Substitution series for a nanobody against a DUF2237 domain-containing protein

The target is a DUF2237 domain-containing protein, represented by this sequence: MPTPKRSNAKNVLGSDLAVCSMEPMTGFYRDGCCNTGGQDVGLHVVCAEMTADFLEFSRARGNDLSTPMPMYEFPGLKPGDRWCLCAARWKEAYDAGMAPKVHLEATHISALEFASLEELQEFATESN

The starting nanobody, numbered sequentially along its chain, is: EVQLVESGGGLVQPGGSLTLSCAASGFTFSYYIMAWYRQAPGKKRELVAGINSGGRTYYMDSVKGRFTISRDNAKNSVYLQMNSLRAEDTAVYYCARIDREFFLFDAEFASWGQGTLVTVSS

Predicted structure:
């Protein structure tokens, strides 16, 4: 029986944490949500939309996000995919002018440990 | 160039203590998860402890309560305080920068130092 989703998690806007992506299936727990817990040292909490530029930036810094790793349930990411990124790696990209857009409603409130709400809002995707 | 230099290893009796240090350079230290791994003779390298840039930690079960990982972002350094040492803690200890954000347990996803030997023997 699957464990119920944690419905009390909050996003950076203070509302209920939304789903980031089910295809690809993202999240530290591979449940589609950028939730976190005590075992998530990386704080995989920023729901980001991949760009070609960010993927190459990330590869150059040793974090290859494009190559599939099926044994880790990692499908390899393409531009346009949404993924729960490590907060510090999103901040690294932000400071370098290479940050991908973020989905604030799907970004866990703990992302504020590494980036300000203003910084995240600068890269927020438009609703439509 | 990424450089990680470990120090503080040595010979210690069971029940003793050691502090390992790792000096990092060649990258922006404050963005990265840092870790200690160890490799005992004839064994695979295993994760001992990890720490993110904000101070959140992880420990393997056999060292919880005995080992403490810490970091000083201003000094680009990571430390491992090892207390209540046992013979099975004998290994080469490696400082690591975690290159890929999800995969603390797979050594191919880290950049490595040269290691420092810890021997626990009476």
């Amino acid at each position: 029986m699957p464990t119920p989703k944690r419905s009390n998690a909050k996003n950076v806007l203070g509302s209920d944490l939304a789903v980031c992506s089910m295809e690809p299936m993202t999240g530290f727990y591979r449940d589609g949500c950028c939730n976190t817990g005590g075992q998530d040292v990386g704080l995989h909490v920023v729901c980001a939309e991949m760009t070609a530029d960010f993927l190459e930036f990330s590869r150059a810094r040793g974090n290859d996000l494009s190559t599939p790793m099926p044994m880790y349930e990692f499908p390899g990411l393409k531009p346009g995919d949404r993924w729960c990124l490590c907060a510090a790696r999103w901040k690294e990209a932000y400071d370098a002018g290479m940050a991908p857009k973020v989905h604030l409603e799907a970004t866990h409130i703990s992302a504020l440990e590494f980036a300000s709400l203003e910084e995240l809002q600068e890269f927020a995707t438009e609703s439509n | 160039e990424v450089q990680l230099v470990e120090s503080g290893g040595g010979l210690v009796q069971p029940g003793g203590s050691l502090t390992l240090s790792c000096a990092a350079s060649g990258f922006t230290f404050s963005y990265y998860i840092m870790a200690w791994y160890r490799q005992a003779p004839g064994k695979k390298r295993e994760l001992v402890a990890g720490i993110n840039s904000g101070g959140r930690t992880y420990y393997m079960d056999s060292v919880k309560g005995r080992f403490t990982i810490s970091r000083d972002n201003a000094k680009n350094s990571v430390y491992l305080q090892m207390n209540s040492l046992r013979a099975e803690d004998t290994a080469v200890y490696y400082c690591a920068r975690i290159d890929r954000e999800f995969f603390l347990f797979d050594a191919e996803f880290a950049s490595w130092g040269q290691g420092t030997l810890v021997t626990v023997s009476s």

All structures and binding changes described here are computational predictions, not measurements.

The first mutant is Y31F+R56H. In the starting design, binder Tyr31 in CDR1 lies against target Lys91, Glu92 and Asp95 and hydrogen-bonds to Asp95, while binder Arg56 in CDR2 touches target Leu43 and bonds to the Gly37 backbone. Predicted binding after the two substitutions is much weaker. The model cannot place this mutant reliably on the target. Losing the tyrosine hydroxyl or the reach of arginine could each be responsible, and the starting design remains the parent.

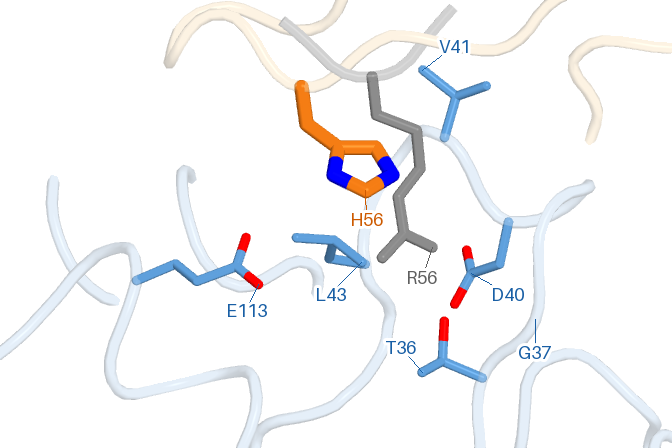
R56H, with the old binder side chain in gray, the new one in orange, and target residues including Gly37, Leu43 and Glu113 in blue. Only one of the repeated predictions is pictured each time, with dashes for its possible hydrogen bonds; the discussion ignores those that don't recur across predictions.

R56Y replaces only the binder arginine that reaches target Gly37 and Leu43. Should the binder carry it, its affinity is expected to fall. Tyr56 bonds to the backbone of target Gly38 instead and rests against Gly38 and Val41. A long, flexible, positively charged donor may suit this target loop better than a rigid ring does. The parent is kept.

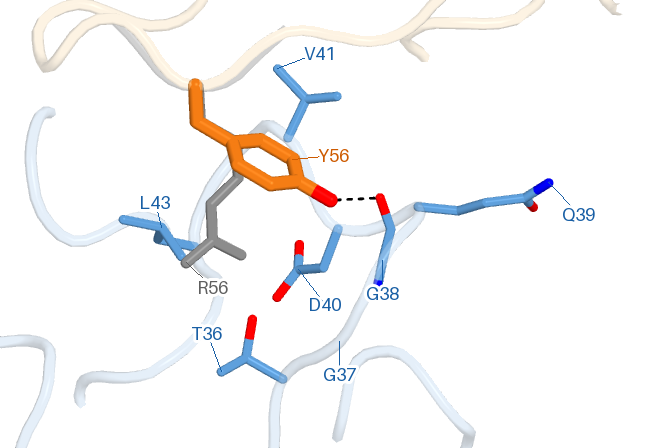
R56Y beside target Gly37, Gly38, Val41 and Leu43.

R100L+F102I alters CDR3, where binder Arg100 contacts target Asp64 and bonds to its backbone, and binder Phe102 touches target Phe74. With both in place, modelled binding rises, and this mutant becomes the parent. Leu100 lies along target Asn63, Asp64 and Met69. Ile102 meets target Leu65, Phe74 and Trp83, and its backbone bonds to target Arg30. Binder Phe103 also gains contact with target Met69 and Phe74. Broader hydrophobic packing is a plausible cause, although this pair alone cannot apportion the credit.

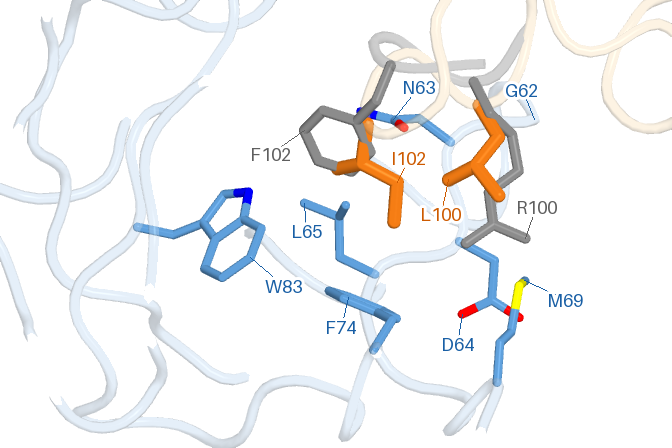
R100L+F102I among target Asn63, Asp64, Leu65, Met69, Phe74 and Trp83.

I102F keeps binder Leu100 but restores phenylalanine in place of the isoleucine that meets target Leu65, Phe74 and Trp83. Judged against the parent, the predicted effect on binding is a reduction. The ring touches the same hydrophobic residues, but the backbone bond to target Arg30 disappears, as does a hydrogen bond between binder Glu108 and target Tyr72. The smaller, branched isoleucine probably lets the loop settle more favorably, and it is retained.

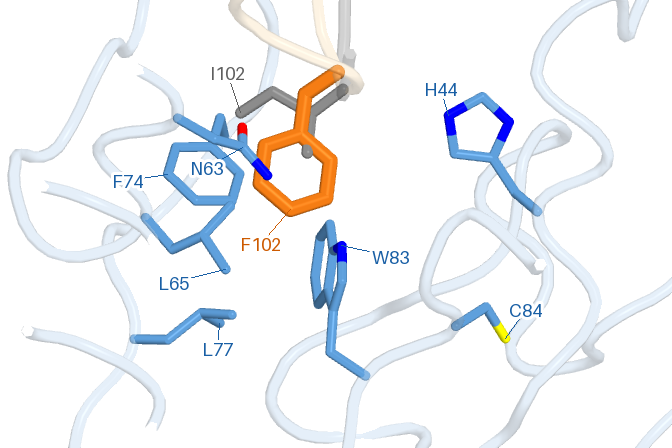
I102F near target Leu65, Phe74 and Trp83.

Y58M+R97E replaces binder Tyr58 in CDR2, which rests on target Val41, and binder Arg97 at the base of CDR3, which bonds to the backbone of target Arg61. Computed binding after this change is much weaker, and the parent stands. No dependable arrangement of the complex emerges. Glutamate cannot donate a hydrogen bond as arginine does, and methionine lacks a flat ring, so either could contribute.

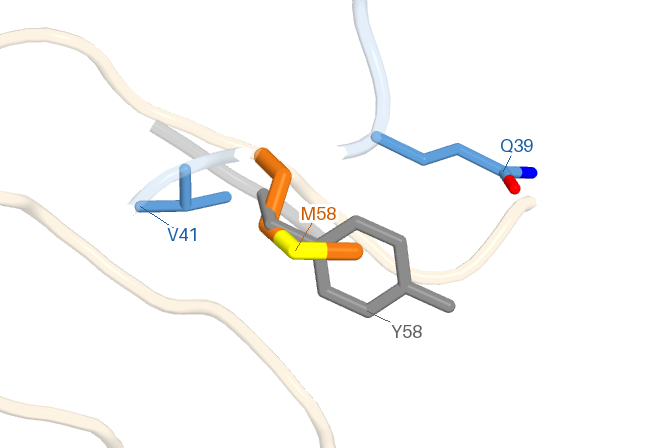
Y58M next to target Gln39 and Val41.

Y32L+F109I exchanges two aromatic side chains for aliphatic ones. Binder Tyr32 contacts target Arg89 and hydrogen-bonds to Glu92, while binder Phe109 lies against target Met69 and Tyr72. If the binder carries both substitutions, its predicted affinity falls steeply. Leu32 only grazes Arg89, and Ile109 keeps no consistent contact with the target. Both replacements seem too short to do the work of the rings, though their separate costs are unknown. Neither is kept.

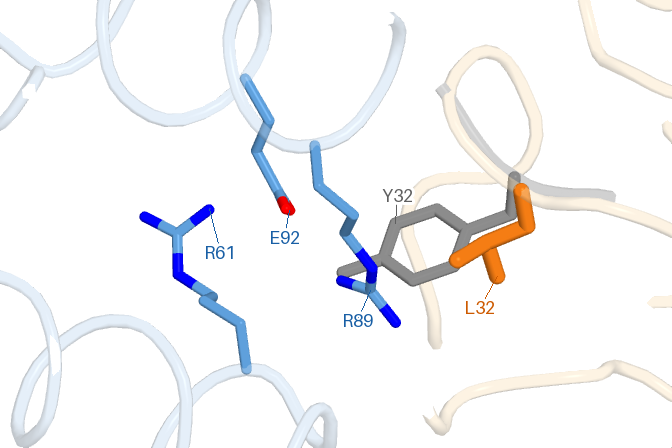
Y32L with target Arg61, Arg89 and Glu92.

Y32L+N52W again removes the binder tyrosine facing target Arg89 and Glu92, along with binder Asn52, which touches target Val41 and bonds to its backbone. With this pair in place, modelled binding falls sharply, so the parent is unchanged. The bound geometry is too uncertain to interpret. Leucine cannot supply the side-chain bond to Glu92, and tryptophan may be too bulky for the space beside Val41.

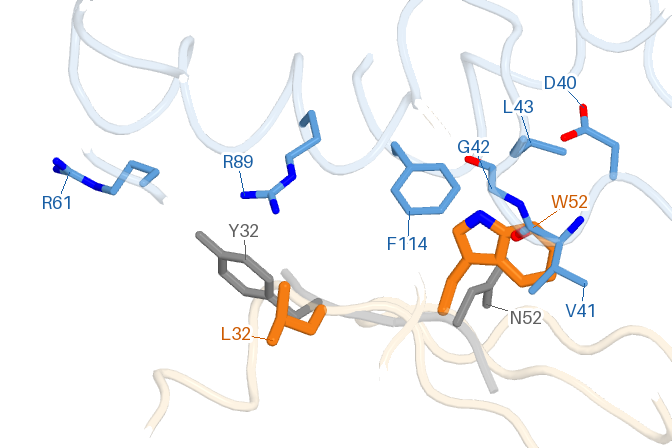
Y32L+N52W with target residues including Val41, Arg89 and Phe114.

R97Y changes only the binder arginine that bonds to the backbone of target Arg61. Relative to the parent, the computed effect on binding is a large reduction, and Arg97 stays. The model finds no trustworthy placement for the mutant. This single substitution shows that the position matters despite its modest contact, perhaps because arginine both reaches the target backbone and supports the shape of CDR3.

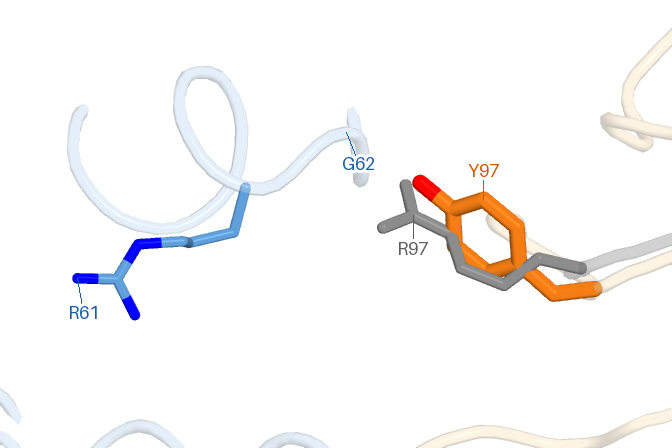
R97Y beside target Arg61 and Gly62.

Y31F, now alone, removes just the hydroxyl from the binder tyrosine that lies along target Lys91 and Glu92 and bonds to Asp95. Binding after this substitution is predicted to be much weaker. Phe31 touches only Glu92, and neighboring binder Tyr32 loses its own hydrogen bond to that residue. The hydroxyl appears to hold CDR1 in register on the target helix, and its absence may also account for much of the Y31F+R56H result. Tyr31 is retained.

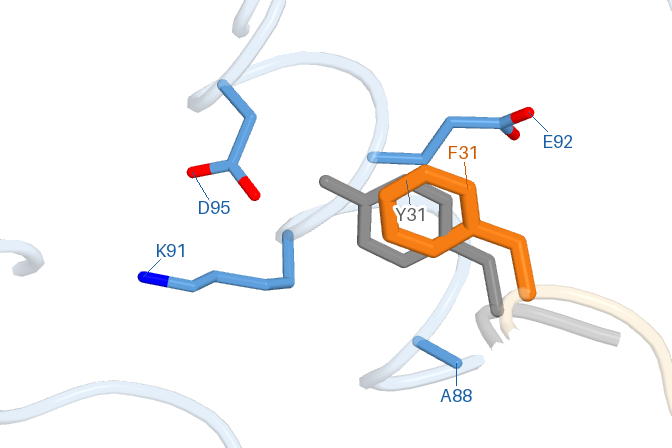
Y31F against target Ala88, Lys91, Glu92 and Asp95.

F103T+D106M replaces binder Phe103, which contacts target Met69, Tyr72 and Phe74, and binder Asp106, which hydrogen-bonds to Tyr72. A binder carrying both is expected to lose affinity, and the pair is set aside. Thr103 makes no lasting target contact, and Met106 touches Tyr72 without bonding to it. Binder Glu101 also loses a salt bridge to target Arg89. The short reach of threonine and the missing polar interactions are all possible causes.

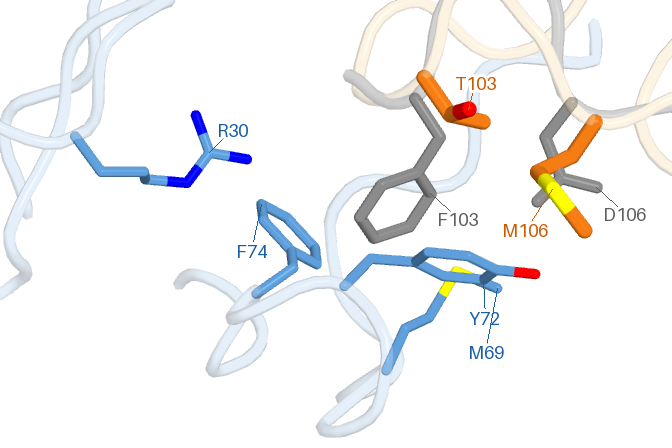
F103T+D106M near target Arg30, Met69, Tyr72 and Phe74.

Y31I+D106E changes two hydrogen-bonding binder residues, Tyr31, paired with target Asp95, and Asp106, paired with target Tyr72. With these in place, predicted binding falls, and neither is carried forward. Ile31 touches target Ala88 and Glu92, while Glu106 rests against Tyr72 with no hydrogen bond. Binder Tyr32 loses its contact with target Arg89 and its bond to Glu92, again suggesting that it depends on Tyr31. The contacts do not clearly explain why the loss is milder than with Y31F.

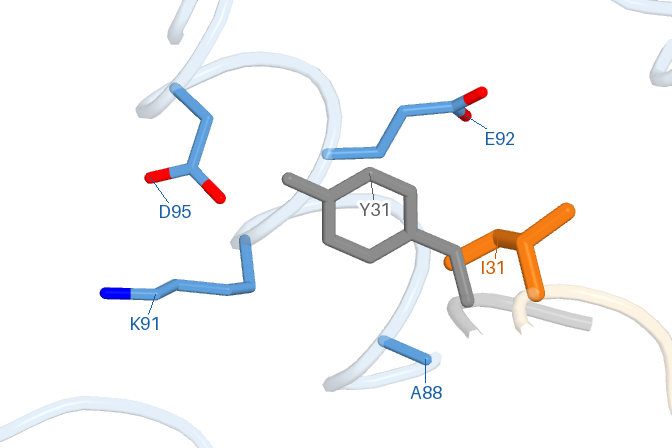
Y31I against target Ala88, Lys91, Glu92 and Asp95.

E101F replaces a binder glutamate that touches target Cys86, forms a salt bridge with Arg89, and bonds through its backbone to His44 and Asn63. Judged against the parent, the modelled effect on binding is an improvement, making this the new parent. Phe101 gives up the salt bridge but keeps the backbone bond to His44 and settles against target Val41 and His44. Binder Ile102 trades target Leu65 and Phe74 for Met69 and Tyr72. Burying a ring here probably yields more than an ion pair, whose charges must shed water to meet.

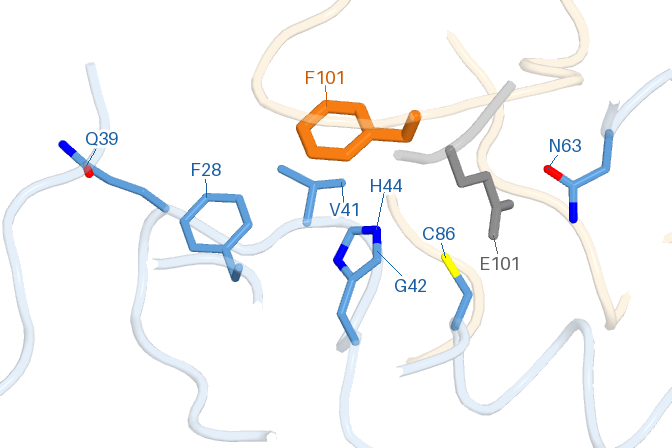
E101F among target Phe28, Val41, His44, Asn63 and Cys86.

S53G removes the side chain of a binder CDR2 serine that only brushes target Ala88 and Phe114. Predicted binding after S53G is stronger, and the substitution joins the parent. Gly53 has just a marginal contact with Phe114, and elsewhere binder Phe103 picks up target Met1. These contacts do little to explain the gain, though glycine may relieve crowding or ease the turn in CDR2.

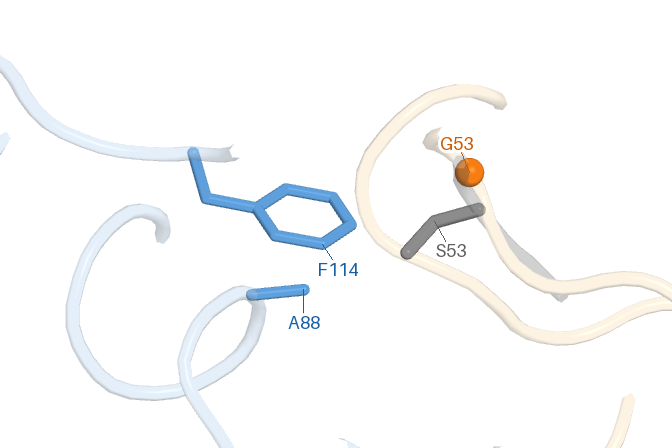
S53G near target Ala88 and Phe114.

G53F+G54E adds side chains to two binder glycines that lie at the edge of contact with target Phe114. Should the binder carry both, its computed affinity drops greatly, so the glycines remain. No reliable complex is obtained. The turn may not tolerate added bulk, or the new glutamate may be repelled by nearby target Glu113.

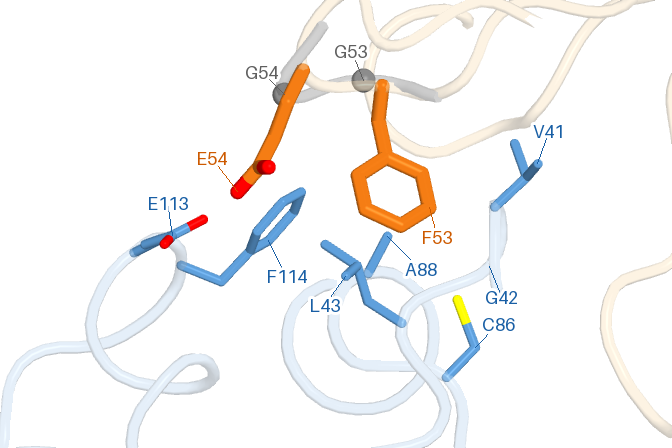
G53F+G54E with target residues including Ala88, Glu113 and Phe114.

N52Y replaces the binder asparagine that touches target Val41 and bonds to its backbone. With tyrosine in place, predicted binding falls heavily, and Asn52 is kept. The mutant cannot be positioned with confidence. The result suggests that this site needs a compact hydrogen-bonding side chain, which is also consistent with the earlier mutant containing Trp52.

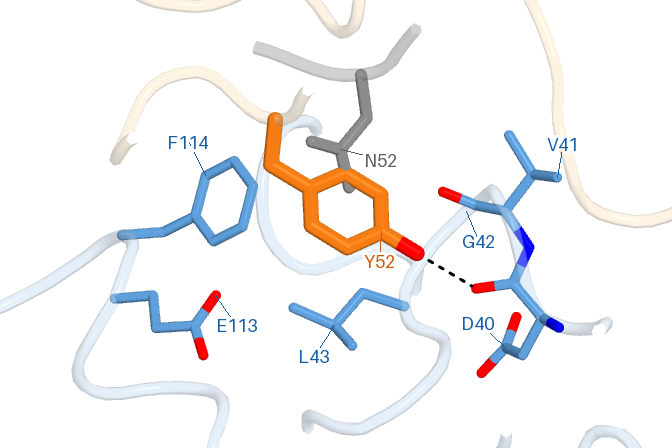
N52Y beside target Val41, Gly42, Leu43 and Phe114.

L100R+F103R puts two arginines into CDR3. In the parent, binder Leu100 touches target Asn63 and Met69, and binder Phe103 touches target Met1, Pro2, Phe28, Arg30 and Tyr72. The predicted effect on binding is an improvement, and both substitutions are carried forward. Arg100 regains its bond to the backbone of target Asp64. Arg103 stays against Arg30 and Tyr72, bonds to the Phe28 backbone and forms a salt bridge with target Glu73. These polar gains seem to outweigh the nearby positive charge of Arg30, but neither substitution can be credited alone.

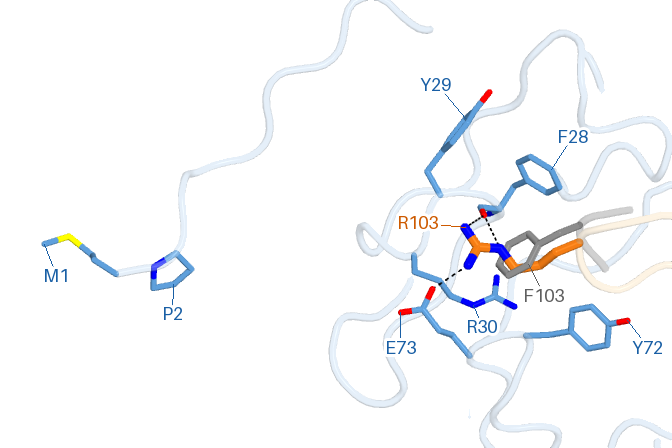
F103R among target Phe28, Arg30, Tyr72 and Glu73.

This mutant is the best design overall, with a confidently modelled interface and much stronger predicted binding than the starting nanobody. Because position 100 has returned to arginine, the net change is S53G+E101F+F102I+F103R.

Its sequence is: EVQLVESGGGLVQPGGSLTLSCAASGFTFSYYIMAWYRQAPGKKRELVAGINGGGRTYYMDSVKGRFTISRDNAKNSVYLQMNSLRAEDTAVYYCARIDRFIRLFDAEFASWGQGTLVTVSS

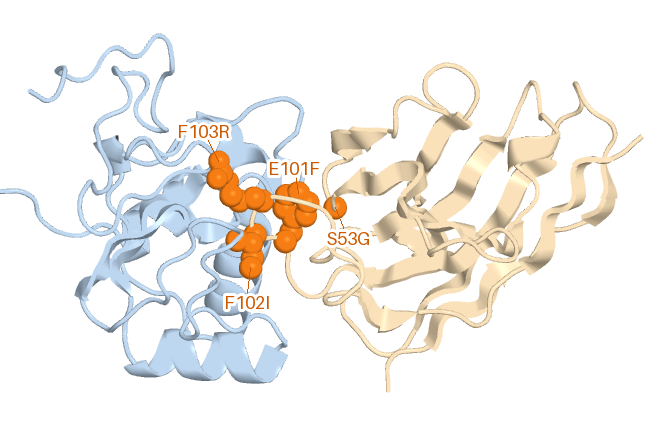
The final complex, with the target in pale blue, the binder in pale orange, and side chains that differ from the start as orange spheres.

The predictions favor a binder that engages this target with all three CDRs. In CDR1 they favor tyrosines at 31 and 32, whose rings lie on the target helix and whose hydroxyls can bond to Asp95 and Glu92. In CDR2 they favor a compact Asn52 against target Val41, glycine at 53, and a long, cationic Arg56, which in the best design touches target Leu43 and pairs with Glu113. Binder Ile33, Tyr58 and Phe105 add further cover around Val41.

In CDR3 the predictions favor Arg97, an aromatic ring at 101 against target Val41 and His44, and isoleucine over phenylalanine at 102 among the target's hydrophobic loop residues. Evidence from paired substitutions also supports a long side chain at 103, such as an arginine that reaches target Glu73, with Asp106 bonding to target Tyr72 and Phe109 against target Met69. The preference at 100 is unresolved, since leucine and arginine each appear in an improved mutant. The predictions weigh against removing the CDR1 hydroxyls, crowding binder positions 52 to 54, replacing Arg56 or Arg97, and shortening the side chains at 103 and 109.